Nanobody substitutions against zinc finger MYND domain-containing protein 12 (Neognathae)

Target, zinc finger MYND domain-containing protein 12, possibly one domain of it: GQAQGKGDVDHQKADWVSIHQRICQLLIPIRTSPPFHLTEEESRHSTEQLEKRQKYIIDLAHRTAQEFILGGKHKEALPAALHALRFSAEVYGSDSVQLVPAYLLLAEASTGVGHLLEASKYLSQAQWIVLRTPDCSVAIQYKLHRSLGLLYAAEGNFEQALYHLAND
Starting binder, a 120-residue nanobody: QVQLQESGGGLVQAGGSLRLSCAASGSISNLVHMDWDRQAPGKQRELVATIGSDGGTSYADSVKGRFTISRDNAKNTVYLQMNSLKPEDTAVYYCNAIIRGPGILLKGYWGQGTQVTVSS

This is the structural model for those sequences.
């Protein structure tokens, strides 16, 4: 990602278009599911290949969204973060702790564009997953609490923002 | 503080039915979700059913059409009706409540669990 600037806008658009085209190319095999009559062994192998491609798409989408956020391009991060969430749900299930990073990206991007209600909804989903996941990693819990603090700060609730950042 | 107590577990033959209850002591007026999870010996805890504050429900594929989650706000209780039980439904069943705290913070509470055993 790059910092928001007039000269940087065209460069970041070209980078996003290139990344979007790569995501689309990776999706072609997923959308052309194998035909009927597959053996059990061929079906298992095809499923393994599809899952590996989906995980790669998740990682690409996540890194793309993160780069945009770091560059201050919160609006541009939203499509990539949505891809990360959707494919994470397909691979890991809609209730998996593996969805939390995508929810946190969506929350931060939404906060950056001033959509605080949407950010709150994403953080509610992340909190729900974390609160019901036994043995949730400390790293995920820390990132969640930091994201909560950032949203509180954006809402002007600095007492709650400091509490969450200090007590994590 | 909210405390949750599960009840209604027991031994039942395959094909039978059980109704689990999860009673909350304390206020659940700010309830966001009530969930039923289960854990069989040697396996990871699995989400079985969820009911949200709007009454929306969702179910694990393995129990769709057989299990029904419902809630009674006047009694601060959530139910899991389990029909057409199979031996693979044998597990400890836990309820989980997610309550809205200050601002955007959520708080979660678990019950102690109730054993369900389905014999063939």
């Amino acid at each position: 990602g790059q910092a928001q600037g007039k000269g940087d806008v065209d460069h970041q658009k070209a980078d996003w278009v290139s990344i979007h085209q790569r995501i689309c190319q990776l999706l072609i095999p997923i959308r052309t599911s194998p035909p009927f009559h597959l053996t059990e062994e061929e079906s298992r192998h095809s499923t393994e290949q599809l899952e590996k491609r989906q995980k790669y798409i998740i990682d690409l989408a996540h890194r793309t969204a993160q780069e945009f956020i770091l560059g201050g391009k919160h609006k541009e991060a939203l499509p990539a973060a949505l891809h990360a969430l959707r494919f994470s749900a397909e691979v890991y299930g809609s209730d998996s702790v593996q969805l939390v990073p995508a929810y946190l990206l969506l929350a931060e991007a939404s906060t950056g564009v001033g959509h605080l209600l949407e950010a709150s909804k994403y953080l509610s989903q992340a909190q729900w997953i974390v609160l019901r996941t036994p043995d949730c990693s400390v790293a995920i819990q820390y990132k969640l609490h930091r994201s909560l603090g950032l949203l509180y700060a954006a809402e002007g609730n600095f007492e709650q923002a400091l509490y969450h950042l200090a007590n994590d | 503080q909210v405390q949750l107590q599960e009840s209604g577990g027991g031994l039942v033959q395959a094909g039978g039915s059980l109704r689990l209850s999860c009673a909350a002591s304390g206020s659940i007026s700010n309830l966001v979700h009530m969930d039923w999870d289960r854990q069989a010996p040697g396996k990871q805890r699995e989400l079985v059913a969820t009911i949200g504050s709007d009454g929306g429900t969702s179910y694990a594929d393995s129990v769709k059409g057989r299990f029904t989650i419902s809630r009674d706000n006047a009694k601060n209780t959530v139910y899991l009706q389990m029909n057409s039980l199979k031996p693979e439904d044998t597990a400890v069943y836990y309820c989980n409540a997610i309550i809205r705290g200050p601002g955007i913070l959520l708080k979660g509470y678990w019950g102690q669990g109730t054993q369900v055993t389905v014999s063939s």

The site is a helical surface of the target. In the starting model, binder residues H33, L47 and I98 pack against the target's W128, and D35 hydrogen-bonds to it. D35 and D37 form salt bridges with the target's R132, while L47 and W110 pack on that same arginine. From CDR3, I104 packs on the target's L148, L151 and Y152, and L106 packs on S124 and Q127. Binder numbering simply runs along the chain, not by an antibody scheme. Both the structures and the binding outcomes below are computed predictions, not laboratory results. The parent sequence is always the best design so far, beginning with the starting binder.

Trial 1. The substitution was L106H, in CDR3. L106 packed on the target's S124 and Q127, and its backbone hydrogen-bonded to Q127. The variant is expected to be a weaker binder than the parent sequence, which stayed as it was. The model gave no reliable placement for H106, so its contacts can't be read. A likely reason is that histidine is more polar than leucine and replaces its greasy packing poorly.

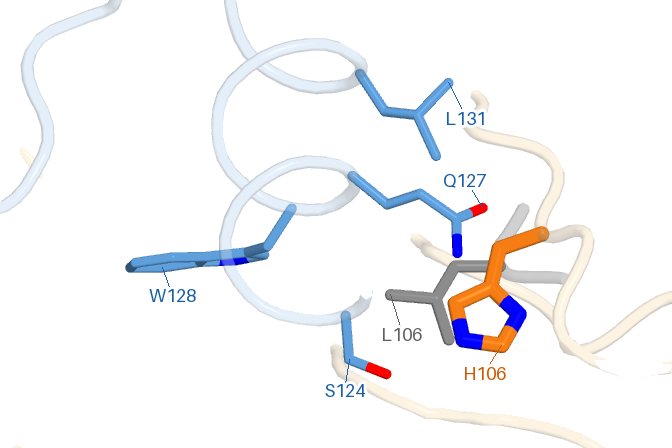
Close-up of L106H, with target residues S124, Q127, W128 and L131 in blue, the old side chain in gray and the new one in orange. In every panel, a dashed line is a polar contact in that particular model; the text goes by what most predictions agree on, which may be fewer bonds.

Trial 2. L106K put a lysine at the same CDR3 position, in place of the leucine that packed on S124 and Q127. Predicted binding is strongly reduced, and the parent sequence was kept. K106 had no dependable modelled position. Lysine is long and positively charged, so it probably can't stand in for a compact, nonpolar side chain here.

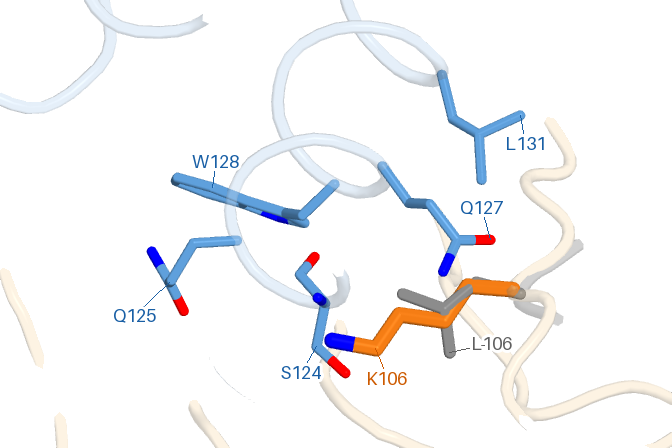
Close-up of L106K, the variant laid onto the earlier design's pose, with target residues S124, Q125, Q127, W128 and L131.

Trial 3. S53G changed a CDR2 residue. S53 had no lasting contact with the target, so the substitution removed a small hydroxyl side chain from a spot outside the direct interface. Predicted binding is essentially unchanged, and the substitution was not carried forward. G53 made no lasting contact either, which fits the flat result.

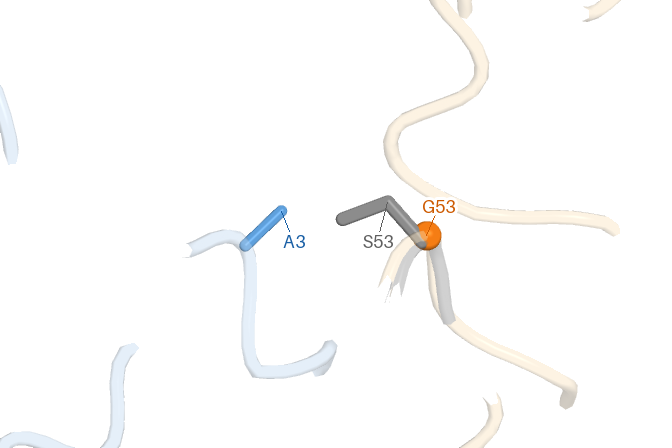
Close-up of S53G, the old binder laid onto the new pose, with target residue A3.

Trial 4. L106P replaced the CDR3 leucine with proline. At stake were the packing on S124 and Q127 and the backbone hydrogen bond to Q127. The variant is predicted to bind much worse, so L106 remained in the parent sequence. No trustworthy pose emerged for P106. Proline is nonpolar, but its ring restricts the backbone, which may suit this position badly because the backbone itself takes part in binding.

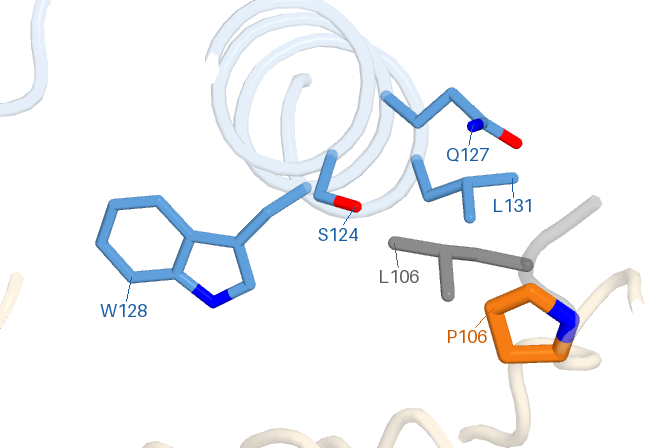
Close-up of L106P, the variant laid onto the earlier design's pose, with target residues S124, Q127, W128 and L131.

Trial 5. G108Y placed a large aromatic side chain near the end of CDR3. G108 came only marginally close to the target's L131. The substitution is computed to be highly unfavorable, and the parent sequence did not change. The model could not place Y108 with confidence. Tyrosine is far bulkier than glycine, so crowding is a plausible cause, though no contacts are available to confirm it.

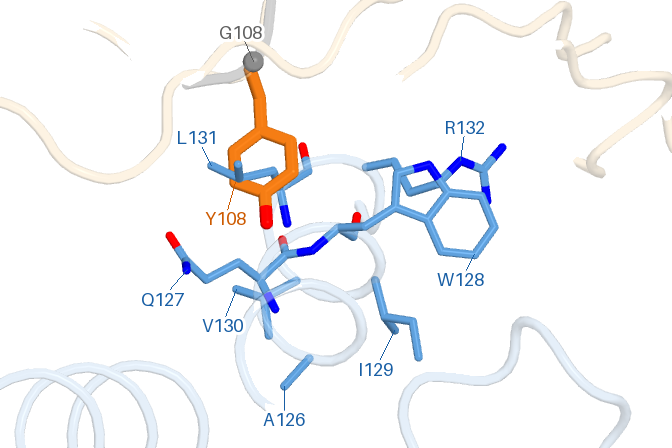
Close-up of G108Y, the variant laid onto the earlier design's pose, with target residues A126, Q127, W128, I129, V130, L131 and R132.

Trial 6. I104L/L106R changed two CDR3 residues together. I104 packed on the target's L148, L151 and Y152, with backbone hydrogen bonds to Q127 and Y152; L106 packed on S124 and Q127, with its own backbone bond to Q127. The predicted effect is strongly negative, and neither substitution was kept. Neither new residue had a reliable position. The charge of arginine may have suited the site poorly, but the pair was tested together, so the loss can't be assigned to one member.

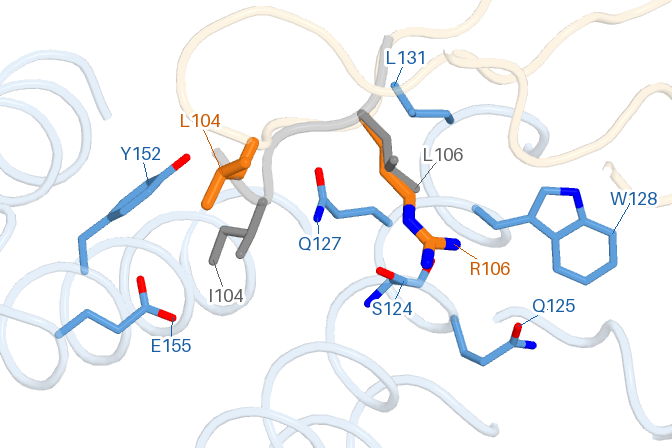
Close-up of I104L/L106R, the variant laid onto the earlier design's pose, with target residues S124, Q125, Q127, W128, L131, Y152 and E155.

Trial 7. D35F swapped a CDR1 aspartate for phenylalanine. D35 hydrogen-bonded to the target's W128 and formed a salt bridge with R132. The variant is expected to be a far weaker binder, and D35 stayed. F35 could not be placed confidently. The plain inference is charge: phenylalanine is aromatic but neutral, so it cannot form a salt bridge with the positively charged R132.

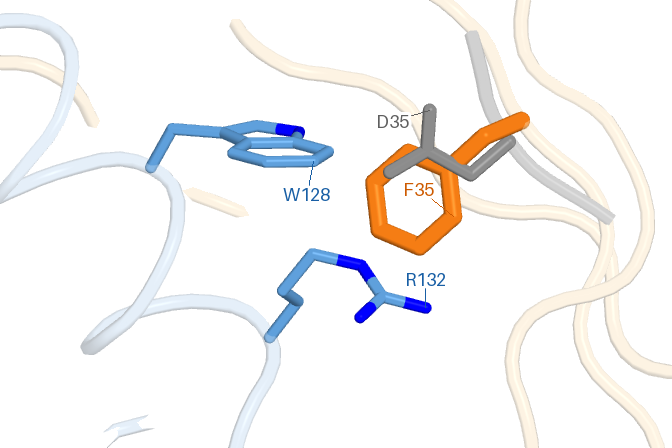
Close-up of D35F, the variant laid onto the earlier design's pose, with target residues W128 and R132.

Trial 8. V32I lengthened an aliphatic side chain in CDR1. V32 had no lasting contact with the target. Predicted binding is improved, and V32I was carried into the parent sequence. I32 also made no lasting contact, but elsewhere the binder's I98 now packed on the target's R132, and the W110 side chain hydrogen-bonded to the backbone of L131. Any benefit therefore appears indirect; the contacts don't show how I32 would cause it.

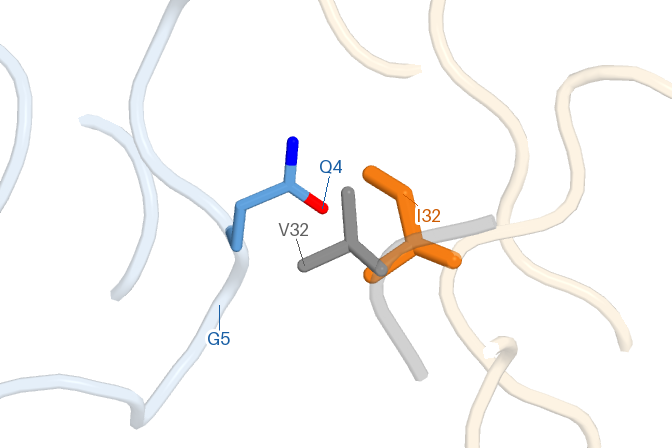
Close-up of V32I, with target residues Q4 and G5.

Trial 9. L106H was tested on the parent sequence now containing V32I. Here L106 packed on the target's Q127 and kept its backbone hydrogen bond to that residue. The substitution is computed to be highly unfavorable, and leucine was retained. H106 again lacked a dependable pose. The loss of nonpolar character remains the simplest explanation.

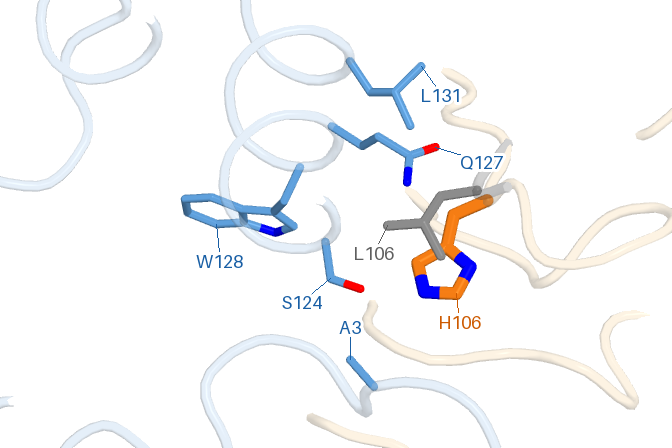
Close-up of L106H, the variant laid onto the earlier design's pose, with target residues A3, S124, Q127, W128 and L131.

Trial 10. H33S exchanged a CDR1 histidine for a much smaller polar residue. H33 packed on the target's W128. The variant is predicted to bind better, so the parent sequence now carried V32I/H33S. S33 hydrogen-bonded to W128, and the binder's L105 gained packing on H164, while W110 lost its bond to the backbone of L131. A small polar group may simply suit the space beside W128 better than the histidine ring.

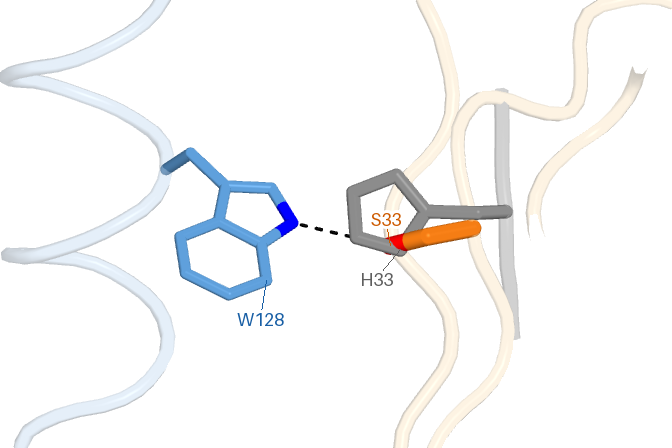
Close-up of H33S, with target residue W128.

Trial 11. G52S added a small hydroxyl side chain in CDR2, where G52 had no lasting target contact. Predicted binding is about the same, and G52 stayed in the parent sequence. S52 made no lasting contact either. The hydrogen bond from the W110 side chain to the backbone of L131 returned, but evidently without a clear predicted gain.

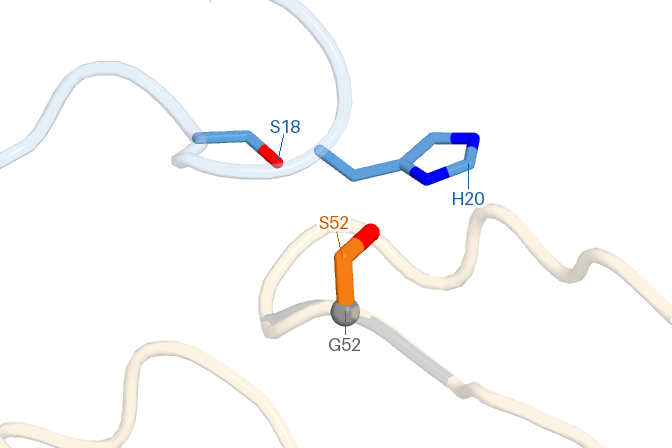
Close-up of G52S, the old binder laid onto the new pose, with target residues S18 and H20.

Trial 12. L106Y introduced an aromatic residue in CDR3. In this parent sequence, L106 packed on the target's S124, Q127 and W128 and held its backbone hydrogen bond to Q127. The predicted effect is strongly negative, and the leucine stayed. No reliable placement was found for Y106. Tyrosine is larger than leucine and carries a polar hydroxyl, either of which could disturb a snug nonpolar contact.

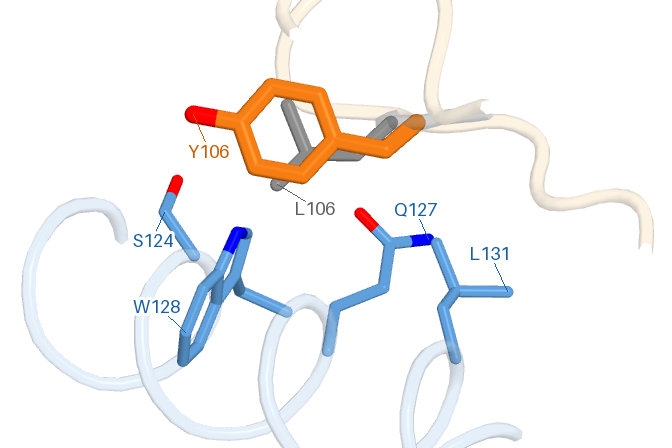
Close-up of L106Y, with target residues S124, Q127, W128 and L131.

Trial 13. L106N put a shorter, polar amide where leucine packed on S124, Q127 and W128. The variant is expected to be a much weaker binder, and the parent sequence was unchanged. N106 was not modelled in a trustworthy position. Asparagine offers little nonpolar surface, which probably leaves the leucine's packing unreplaced.

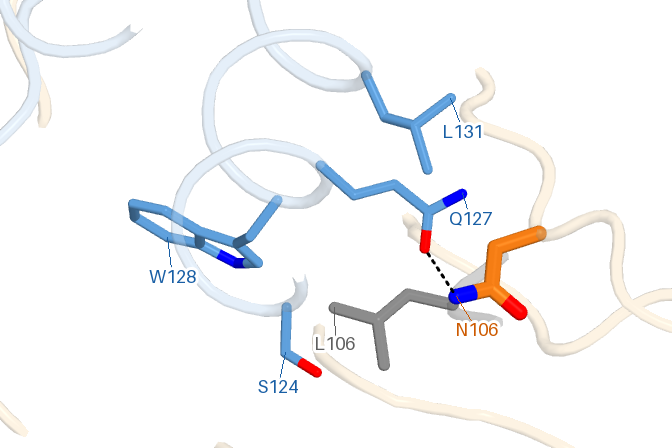
Close-up of L106N, with target residues S124, Q127, W128 and L131.

Trial 14. G52S/S53G changed two neighboring CDR2 residues, neither with a lasting target contact. The pair is computed to be favorable, and both substitutions were carried forward, giving V32I/H33S/G52S/S53G. S52 and G53 still made no lasting contacts, and elsewhere the D37 salt bridge with R132 and the L105 packing on H164 disappeared. The contacts don't explain the gain. G52S alone had been neutral in this same parent sequence, and S53G alone had been neutral in the starting binder, so the credit belongs to the combination.

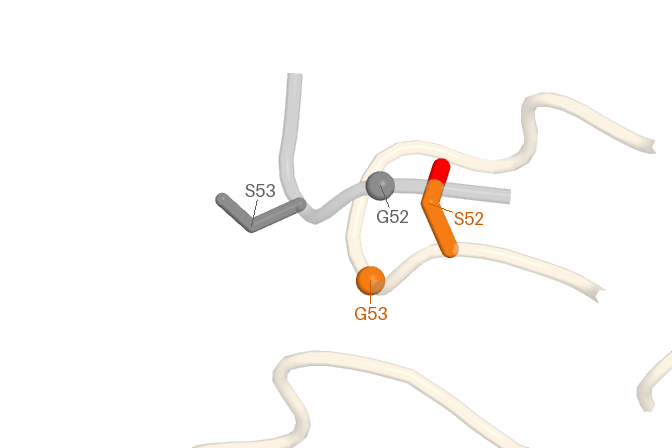
Close-up of G52S/S53G, with no target residue close enough to be drawn.

Trial 15. I104V shortened a CDR3 side chain that packed on the target's L148, L151 and Y152, beside a backbone hydrogen bond to Q127. The predicted effect is close to zero, so I104 was kept. V104 packed on S120, L151 and Y152 and preserved the backbone bond. Both residues are aliphatic and similar in size, which likely explains the tolerance.

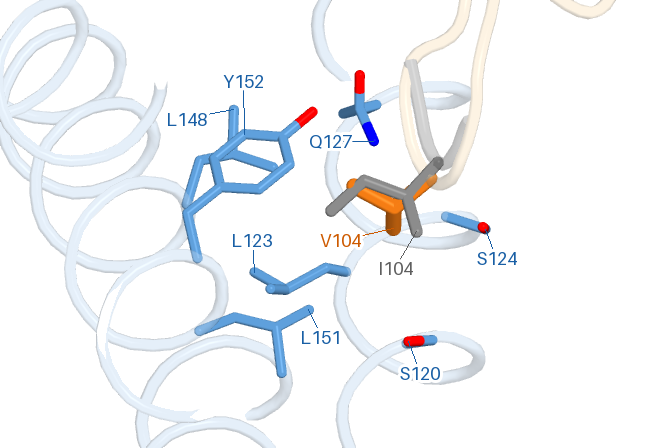
Close-up of I104V, with target residues S120, L123, S124, Q127, L148, L151 and Y152.

Trial 16. L106Y was tested on the parent sequence with the CDR2 pair. L106 now packed on Q127 and W128, with its backbone bonded to Q127. The variant is predicted to bind far worse, and leucine remained. This time Y106 had a clear pose: it hydrogen-bonded to S124, packed on S124 and Q127, and kept the backbone bond. D37 regained its salt bridge with R132, but R45 lost its packing on P134. The missing nonpolar contact with W128 may matter, though the contacts alone don't account for so large a drop.

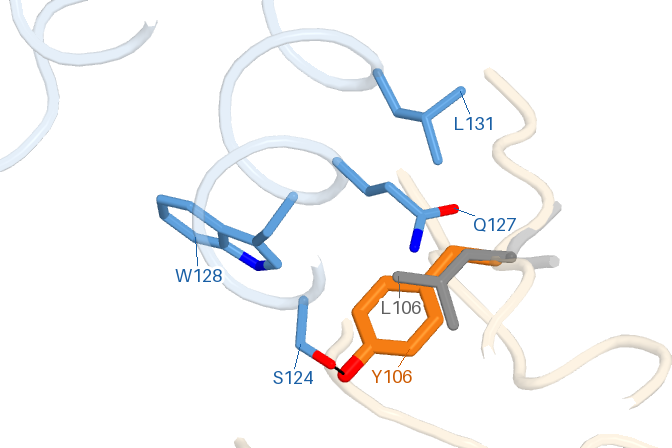
Close-up of L106Y, the old binder laid onto the new pose, with target residues S124, Q127, W128 and L131.

Trial 17. S33Y/I98V changed CDR1 and CDR3 together. S33 hydrogen-bonded to and packed on the target's W128; I98 packed on W128, L131 and R132. Predicted binding is severely reduced, and neither substitution was kept. Neither Y33 nor V98 had a dependable position. Tyrosine's bulk beside W128 is a possible cause, but the trial doesn't separate it from the loss of I98.

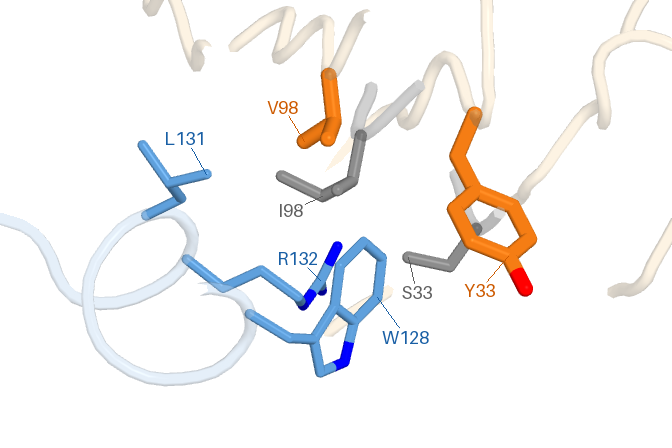
Close-up of S33Y/I98V, with target residues W128, L131 and R132.

The best design overall is the parent sequence from trial 14, carrying V32I/H33S/G52S/S53G, and it is predicted to bind far better than the starting binder: QVQLQESGGGLVQAGGSLRLSCAASGSISNLISMDWDRQAPGKQRELVATISGDGGTSYADSVKGRFTISRDNAKNTVYLQMNSLKPEDTAVYYCNAIIRGPGILLKGYWGQGTQVTVSS

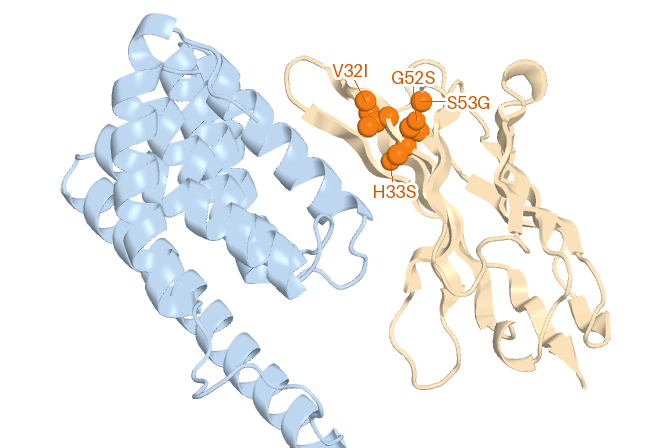
The whole final complex, with the target pale blue, the binder pale orange and the side chains that differ from the start shown as orange spheres.

What this target wants, as far as the predictions favor anything, is a nonpolar CDR3 beside a small, partly charged CDR1. Position 106 gives the firmest lesson: keep leucine, which packs on the target's Q127 and W128. Histidine, lysine, proline, tyrosine and asparagine each lowered predicted binding on their own, and arginine did so alongside I104L. Position 104 needs an aliphatic side chain against L151 and Y152; isoleucine and valine scored alike, while leucine was never tested alone. Position 108 is best left as glycine, since tyrosine was strongly disfavored.

In CDR1, the predictions favor an acidic residue at 35 to pair with the target's R132, and serine over histidine at 33, next to W128. I98 packs on W128, L131 and R132 and is sensibly kept, but whether valine would do there is unresolved, as is tyrosine at 33. Isoleucine at 32 and the S52/G53 pair helped without touching the target, so positions outside the contact surface deserve attention too, with the CDR2 pair treated as a unit. The main things to avoid are polar, charged or bulky replacements for L106, and the loss of the negative charge facing R132.